Scientist: What catches my eye at this site is a phenylalanine on the target's surface, an aromatic ring on a helix among mostly polar neighbours. The target is nucleoside triphosphate pyrophosphatase from Hyphomonas neptunium, possibly one domain of it, and the binder is an 88-residue minibinder.
Target sequence: MSLAVTLASTSKSRRALLAAAGVEADGVAPNVDEESFRNTMRANKLPVREQAMQLAELKAMRVSAKRPGLVIGGDQMLALGDEAFDKPADLEAAKNHLRQLSGKSHTLETAIVICEDGAPIWRHLARPKLTMRPLTEDFIETYVSSCGDALLSTVGAYQLEGPGAQLFTRIEGDYFSILGLPLLPLLDYLRIRKVLPT
Starting binder: SEDEEDAKLYTNDEVLELLGERMPVFFDSDKEFEDFKKFVRKKPKLMKELAKAVVRVKKELTFVNLKALPVVVVKISYELRLDKERKQ

Colleague: That ring is the target's Phe37. Near it lie the target's Met41, Leu46 and Leu58, which are greasy, then a charged stretch with Arg62 and Lys66, and Asp117 on a loop. The starting binder meets them mainly with its helix 5, residues 63 to 81 or so, and with a loop around residues 24 to 28. Bear in mind that the structures and the outcomes alike are computed, not measured, so anything said about binding is a prediction.

Scientist: Then the starting design is our first parent. The first mutant has two replacements: lysine in place of Arg22, and glutamine in place of Phe26. Arg22, on helix 2, only grazes the target's Asp33 and Ser36. Phe26, in the loop, lies against the target's Arg62, and its backbone hydrogen-bonds to Arg62 and Lys66. What outcome for binding would you anticipate?

Colleague: An improvement, by the prediction, and a plain one. This mutant becomes the parent. Gln26 now packs against the target's Asn31 and Asp33 and keeps the backbone hydrogen bond to Arg62, while Lys22 has no steady contact. There are losses too: Asp28 gives up its salt bridge with Arg62. A polar side chain probably suits this polar loop better than an aromatic ring, but the two replacements came together, so neither can be given the credit.

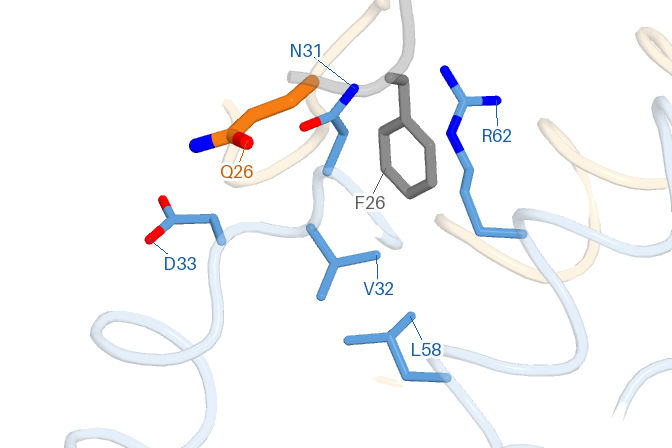
Glutamine in place of Phe26, near the target's Asn31, Asp33 and Arg62; the old side chain is gray, the new one orange and the target's residues blue. These views use one predicted model apiece and draw its polar contacts as dashes; a bond that most other predictions lack is treated as absent in the text.

Scientist: Next, on helix 5, proline in place of Lys67 together with glutamate in place of Arg81. Lys67 packs on the target's Gln54. Arg81 hydrogen-bonds to the backbone of Ser64, Ala65 and Arg67, lies against Lys66 and forms a salt bridge with Asp117. What does the pair do to the interaction with the target?

Colleague: It loosens it badly, according to the model: a large decline, so the parent stays. The prediction finds no reliable placement for this mutant, which leaves no new contacts to read. Both replacements remove a positive charge, and Glu81 would set a negative one near Asp117, which may be the trouble. The pair doesn't say which matters more.

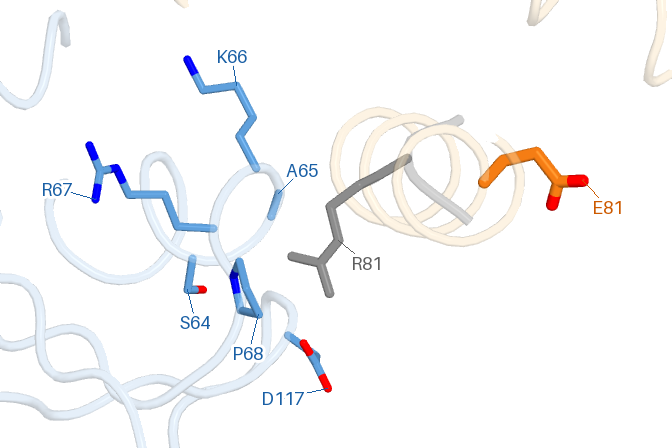
Glutamate in place of Arg81, laid onto the earlier design's pose, with the target's Ser64, Ala65, Lys66, Arg67 and Asp117.

Scientist: Now asparagine in place of Pro24 and alanine in place of Val74. Pro24, in the loop, packs on the target's Asp33. Val74, on helix 5, touches Met61, Ala65 and Gly118. For my report, in brief: what is the expected effect on binding?

Colleague: Expected to diminish it, plainly though not drastically. The parent is unchanged. Asn24 gains a hydrogen bond to the target's Ser36 and packs on Phe37, whereas Ala74 keeps only Met61. The smaller alanine probably fills less of the space beside the target, but with two replacements that remains a suspicion.

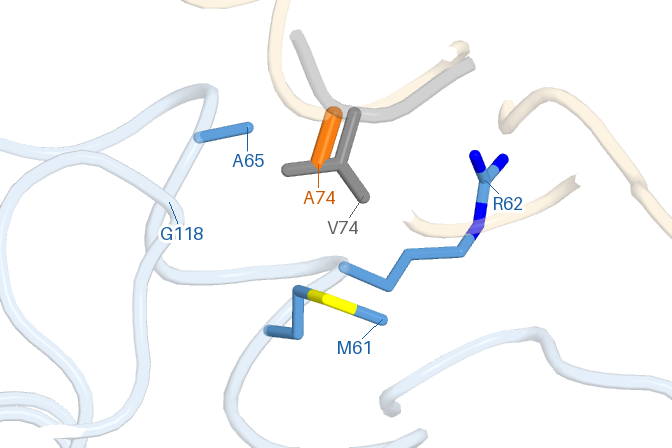
Alanine in place of Val74, beside the target's Met61, Ala65 and Gly118.

Scientist: Here is a single replacement: leucine in place of Lys67, the helix 5 residue that packs on Gln54. Is this mutant a weaker or stronger partner for the target?

Colleague: Much weaker, it appears from the prediction, so the parent holds. Again the model gives no trustworthy pose, and so no contacts for Leu67. Since nothing else changed, the loss belongs to this position. Leucine is about as greasy as a side chain gets, but it has neither the charge nor the hydrogen-bonding ability of lysine, and the target's Gln54 and Glu57 nearby probably call for both.

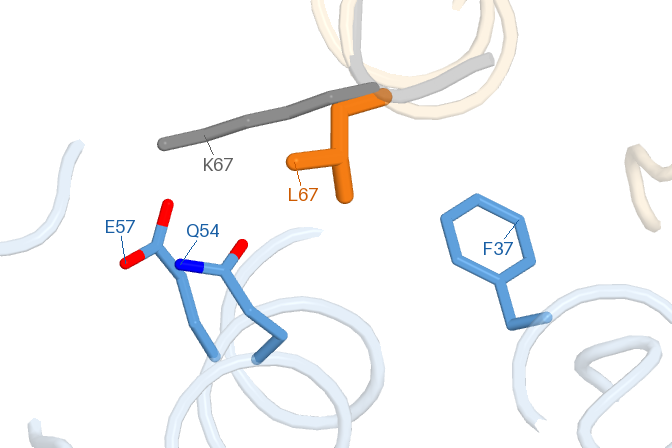
Leucine in place of Lys67, laid onto the earlier design's pose, near the target's Phe37, Gln54 and Glu57.

Scientist: Then asparagine in place of Asp28 with tyrosine in place of Phe63. Asp28, in the loop, hydrogen-bonds to the target's Asn31 and forms a salt bridge with Lys66. Phe63, near the start of helix 5, packs on Met41, Asn44, Leu46 and Gln54. Compare this mutant with the parent: which is predicted to bind more tightly?

Colleague: The parent, by a wide margin, and it stays. No dependable pose comes out for the mutant. Asn28 loses the negative charge that pairs with Lys66, and Tyr63 brings a polar hydroxyl to a largely greasy patch. Either could hurt, and this mutant can't separate them.

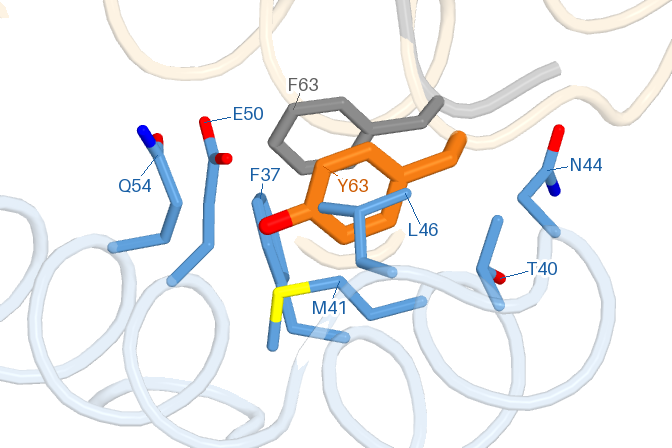
Tyrosine in place of Phe63, laid onto the earlier design's pose, with the target's Met41, Asn44, Leu46 and Gln54.

Scientist: Take Asp28 alone, then, with its hydrogen bond to Asn31 and its salt bridge to Lys66, and put glutamate in its place. Is the predicted binding better, or not?

Colleague: Not better; about the same, so the parent is kept. Glu28 holds the salt bridge with the target's Lys66 but no longer shows the hydrogen bond to Asn31. Keeping the negative charge is probably what makes the swap tolerable.

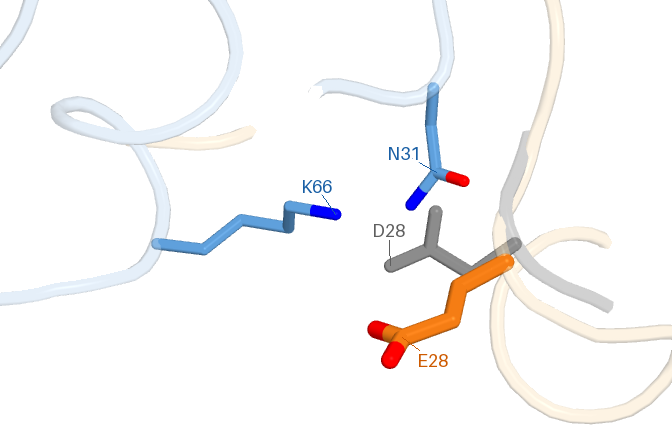
Glutamate in place of Asp28, facing the target's Asn31 and Lys66.

Scientist: Back to Phe63, which packs on the target's Met41, Asn44, Leu46 and Gln54. This mutant has leucine there, and also serine in place of Phe27, a loop residue that makes only marginal contact with Arg62. What outcome would you anticipate?

Colleague: A steep decline in predicted binding, and the parent remains. The model can't place this mutant with confidence either. Leucine is greasy but smaller than phenylalanine and has no ring, so it may fill the patch poorly. Ser27 also removes an aromatic ring, so the blame can't be assigned with certainty.

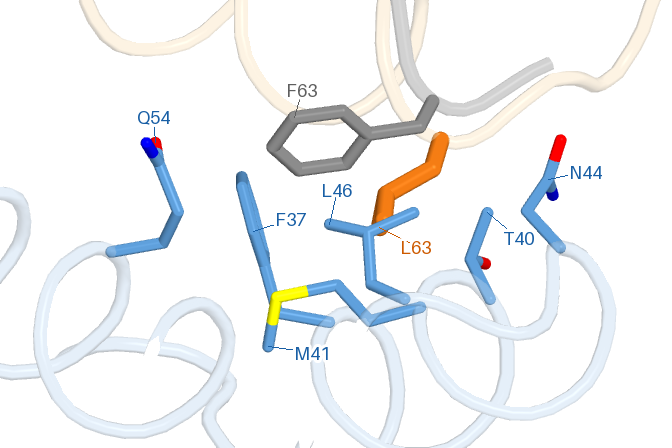
Leucine in place of Phe63, laid onto the earlier design's pose, with the target's Met41, Asn44, Leu46 and Gln54.

Scientist: Now tryptophan in place of Asp28, which bonds to Asn31 and Lys66 as before, plus histidine in place of Tyr78. Tyr78, far along helix 5, packs on the target's Ala65 and Asp117. What does this do to the interaction?

Colleague: It loosens it, in the prediction, by a plain margin. The parent stays. Trp28 finds plenty to touch: it packs on the target's Asn31, Arg62, Val63 and Lys66 and hydrogen-bonds to the backbone of Ala29. His78 keeps Tyr78's contacts, but Arg81 loses its hydrogen bonds to the backbone of Ser64 and Arg67. More contact, then, doesn't mean a better prediction. The missing negative charge opposite Lys66 may be part of it, though two replacements are in play.

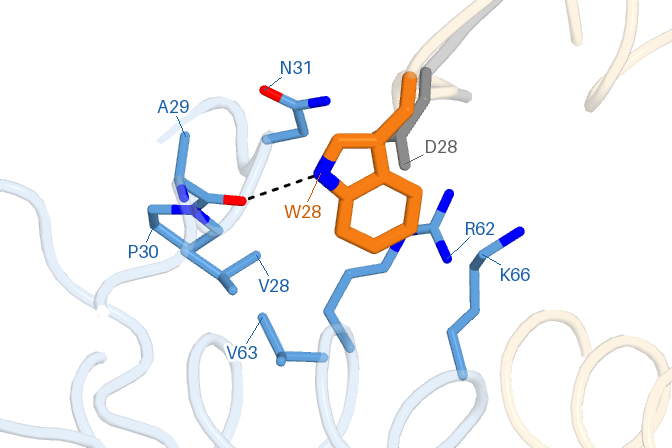
Tryptophan in place of Asp28, with the target's Ala29, Asn31, Arg62, Val63 and Lys66.

Scientist: In the middle of helix 5, phenylalanine in place of Pro70, which packs on the target's Phe37 and Leu58. For the report: what is the expected effect?

Colleague: Expected to enhance binding, and by a large step. This mutant becomes the new parent. Phe70 still packs on the target's Phe37 and Leu58, and now reaches Val32 and Arg62 as well. Asp28 regains its salt bridge with Arg62, while some smaller contacts by Leu66, Val71 and Val74 disappear. The likely reason is size: a large aromatic side chain covers more of this greasy patch than proline can.

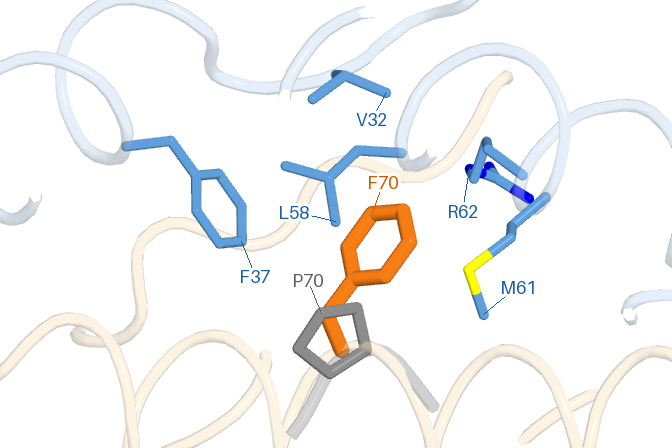
Phenylalanine in place of Pro70, among the target's Val32, Phe37, Leu58 and Arg62.

Scientist: Right beside it, aspartate in place of Val71, which hardly meets the target's Met61. A weaker or stronger partner than the new parent?

Colleague: Apparently neither; the predictions rate them about equal, and the parent stays. Asp71 is just as marginal to Met61. Around it, Phe70 picks up Met61 and Ser77 hydrogen-bonds to Arg62, while Asp28 loses its salt bridge with Arg62 and Lys67 its hydrogen bond to Gln54. A side chain that contributes so little contact can probably change character at little cost.

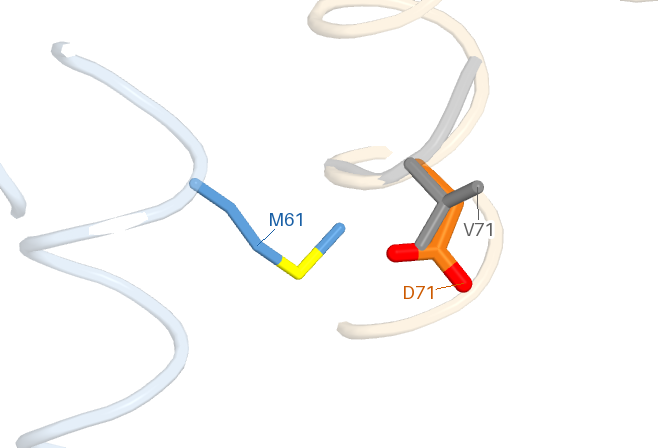
Aspartate in place of Val71, next to the target's Met61.

Scientist: And tyrosine in place of Phe27, the loop residue at the fringe of Arg62? Which is predicted to bind more tightly, mutant or parent?

Colleague: Neither; they look equivalent, so the parent is kept. Tyr27 does pack on the target's Arg62, more firmly than Phe27 did, but Asp28 loses its salt bridge with that same arginine. The gain and the loss may offset each other.

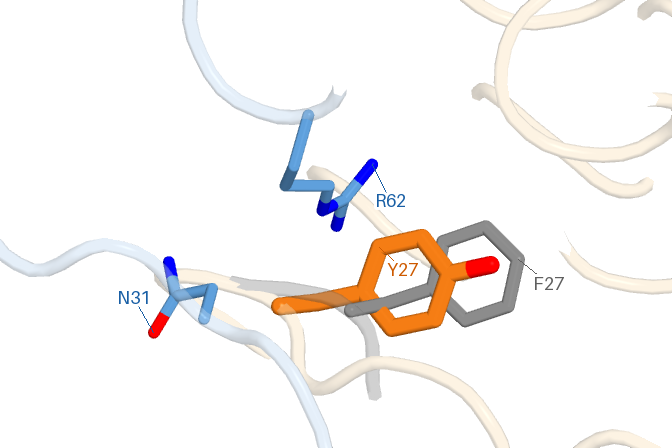
Tyrosine in place of Phe27, near the target's Asn31 and Arg62.

Scientist: Two on helix 5 again: isoleucine in place of Leu66, which packs on the target's Ser36 and Phe37, and tyrosine in place of Val74, which packs on Met61 and Gly118. Is predicted binding better, or not?

Colleague: Not; it's plainly worse, and the parent stays. Ile66 keeps its contacts and adds Thr40. Tyr74 touches the target's Leu58, Met61 and Arg62 but leaves Gly118, and Phe70 loses Val32. The contacts don't really explain the decline, and the two replacements can't be told apart.

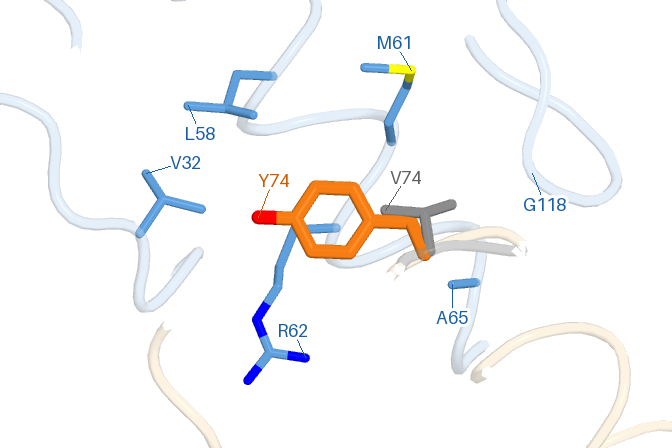
Tyrosine in place of Val74, with the target's Leu58, Met61, Arg62 and Gly118.

Scientist: Asparagine in place of Tyr78, then, which packs on the target's Ala65 and Asp117. What would you anticipate?

Colleague: Essentially no change in predicted binding; the parent stands. Asn78 still packs on both residues and adds a hydrogen bond to the backbone of Asp117. Meanwhile Arg81 loses its hydrogen bonds to the backbone of Ser64 and Arg67. Gains and losses seem to balance.

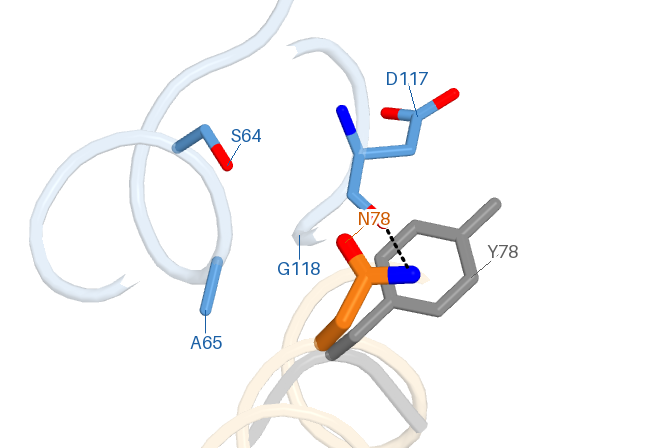
Asparagine in place of Tyr78, by the target's Ala65 and Asp117.

Scientist: Glutamate in place of Arg81 once more, now with alanine in place of Pro24. Pro24 packs on the target's Ser36. Arg81 hydrogen-bonds to the backbone of Ser64, Ala65 and Arg67, packs on Lys66 and Pro68, and pairs with Asp117. What does this do to the interaction?

Colleague: The model has it loosening, by a plain margin, and the parent is unchanged. Ala24 shifts to the target's Phe37. Glu81 keeps only its packing on Lys66; the backbone hydrogen bonds and the salt bridge are gone. A negative side chain can't pair with Asp117, which probably matters, though Ala24 came along with it.

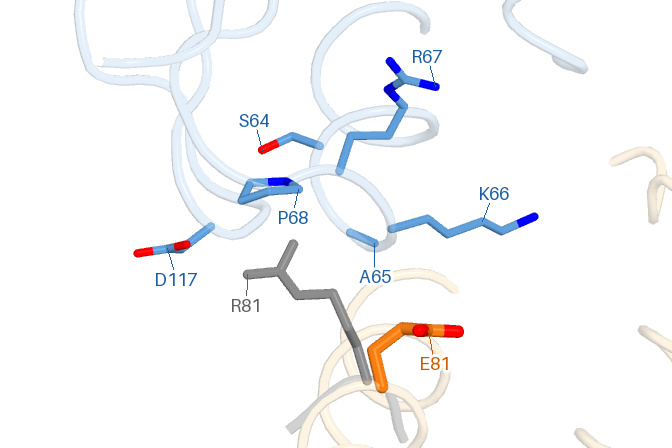
Glutamate in place of Arg81, with the target's Ser64, Ala65, Lys66, Arg67, Pro68 and Asp117.

Scientist: And phenylalanine in place of Tyr78, which sits on Ala65 and Asp117? What is the expected effect on binding?

Colleague: Expected to have next to none, so the parent is kept. Phe78 packs on the same two target residues. Losing the hydroxyl appears to cost nothing, probably because the ring does the touching.

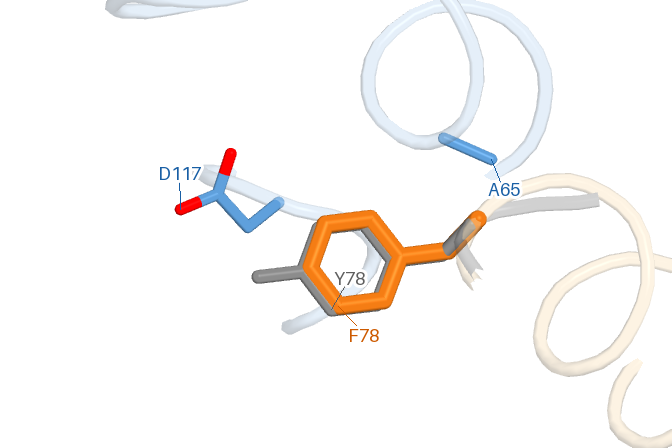
Phenylalanine in place of Tyr78, beside the target's Ala65 and Asp117.

Scientist: So where does that leave the best design?

Colleague: With the parent that carries Lys22, Gln26 and Phe70, predicted to bind far better than the starting design.
Best design: SEDEEDAKLYTNDEVLELLGEKMPVQFDSDKEFEDFKKFVRKKPKLMKELAKAVVRVKKELTFVNLKALFVVVVKISYELRLDKERKQ

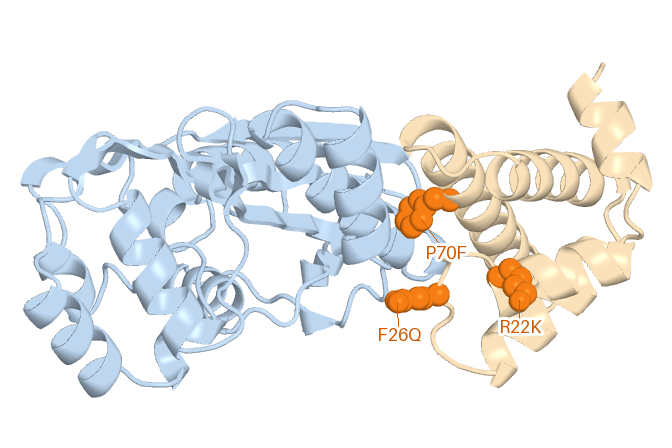
The whole final complex, target pale blue and binder pale orange, with the side chains that differ from the start shown as orange spheres.

Scientist: What, then, does this target want from a binder?

Colleague: The predictions favor a greasy, aromatic centre with well-placed charges around it. At position 70, a large aromatic covers the target's Phe37 and Leu58 and reaches Val32 and Arg62. At 63, keep phenylalanine: tyrosine and leucine both went with steep declines, though each had a companion replacement. At 67, keep lysine, near Gln54 and Glu57; leucine alone was enough to spoil the prediction.

Scientist: And the charges at the edges?

Colleague: At 28, keep a negative side chain for Lys66. Glutamate does about as well as aspartate, while asparagine and tryptophan appeared only in weaker pairs. At 81, arginine suits Asp117 and the backbone around Ser64 to Arg67; glutamate declined twice, each time in company. At 26, glutamine is favored, with the caveat that Lys22 arrived alongside it.

Scientist: Where is there freedom, and what should I avoid?

Colleague: Position 78 accepts tyrosine, phenylalanine or asparagine, 71 accepts aspartate, and 27 accepts tyrosine. Valine at 74 is the cautious choice, since alanine and tyrosine both came with declines, but never alone. Positions 24 and 66 remain unresolved. Avoid giving up the lysine at 67, putting a negative charge near Asp117, or trading the charge at 28 for mere bulk.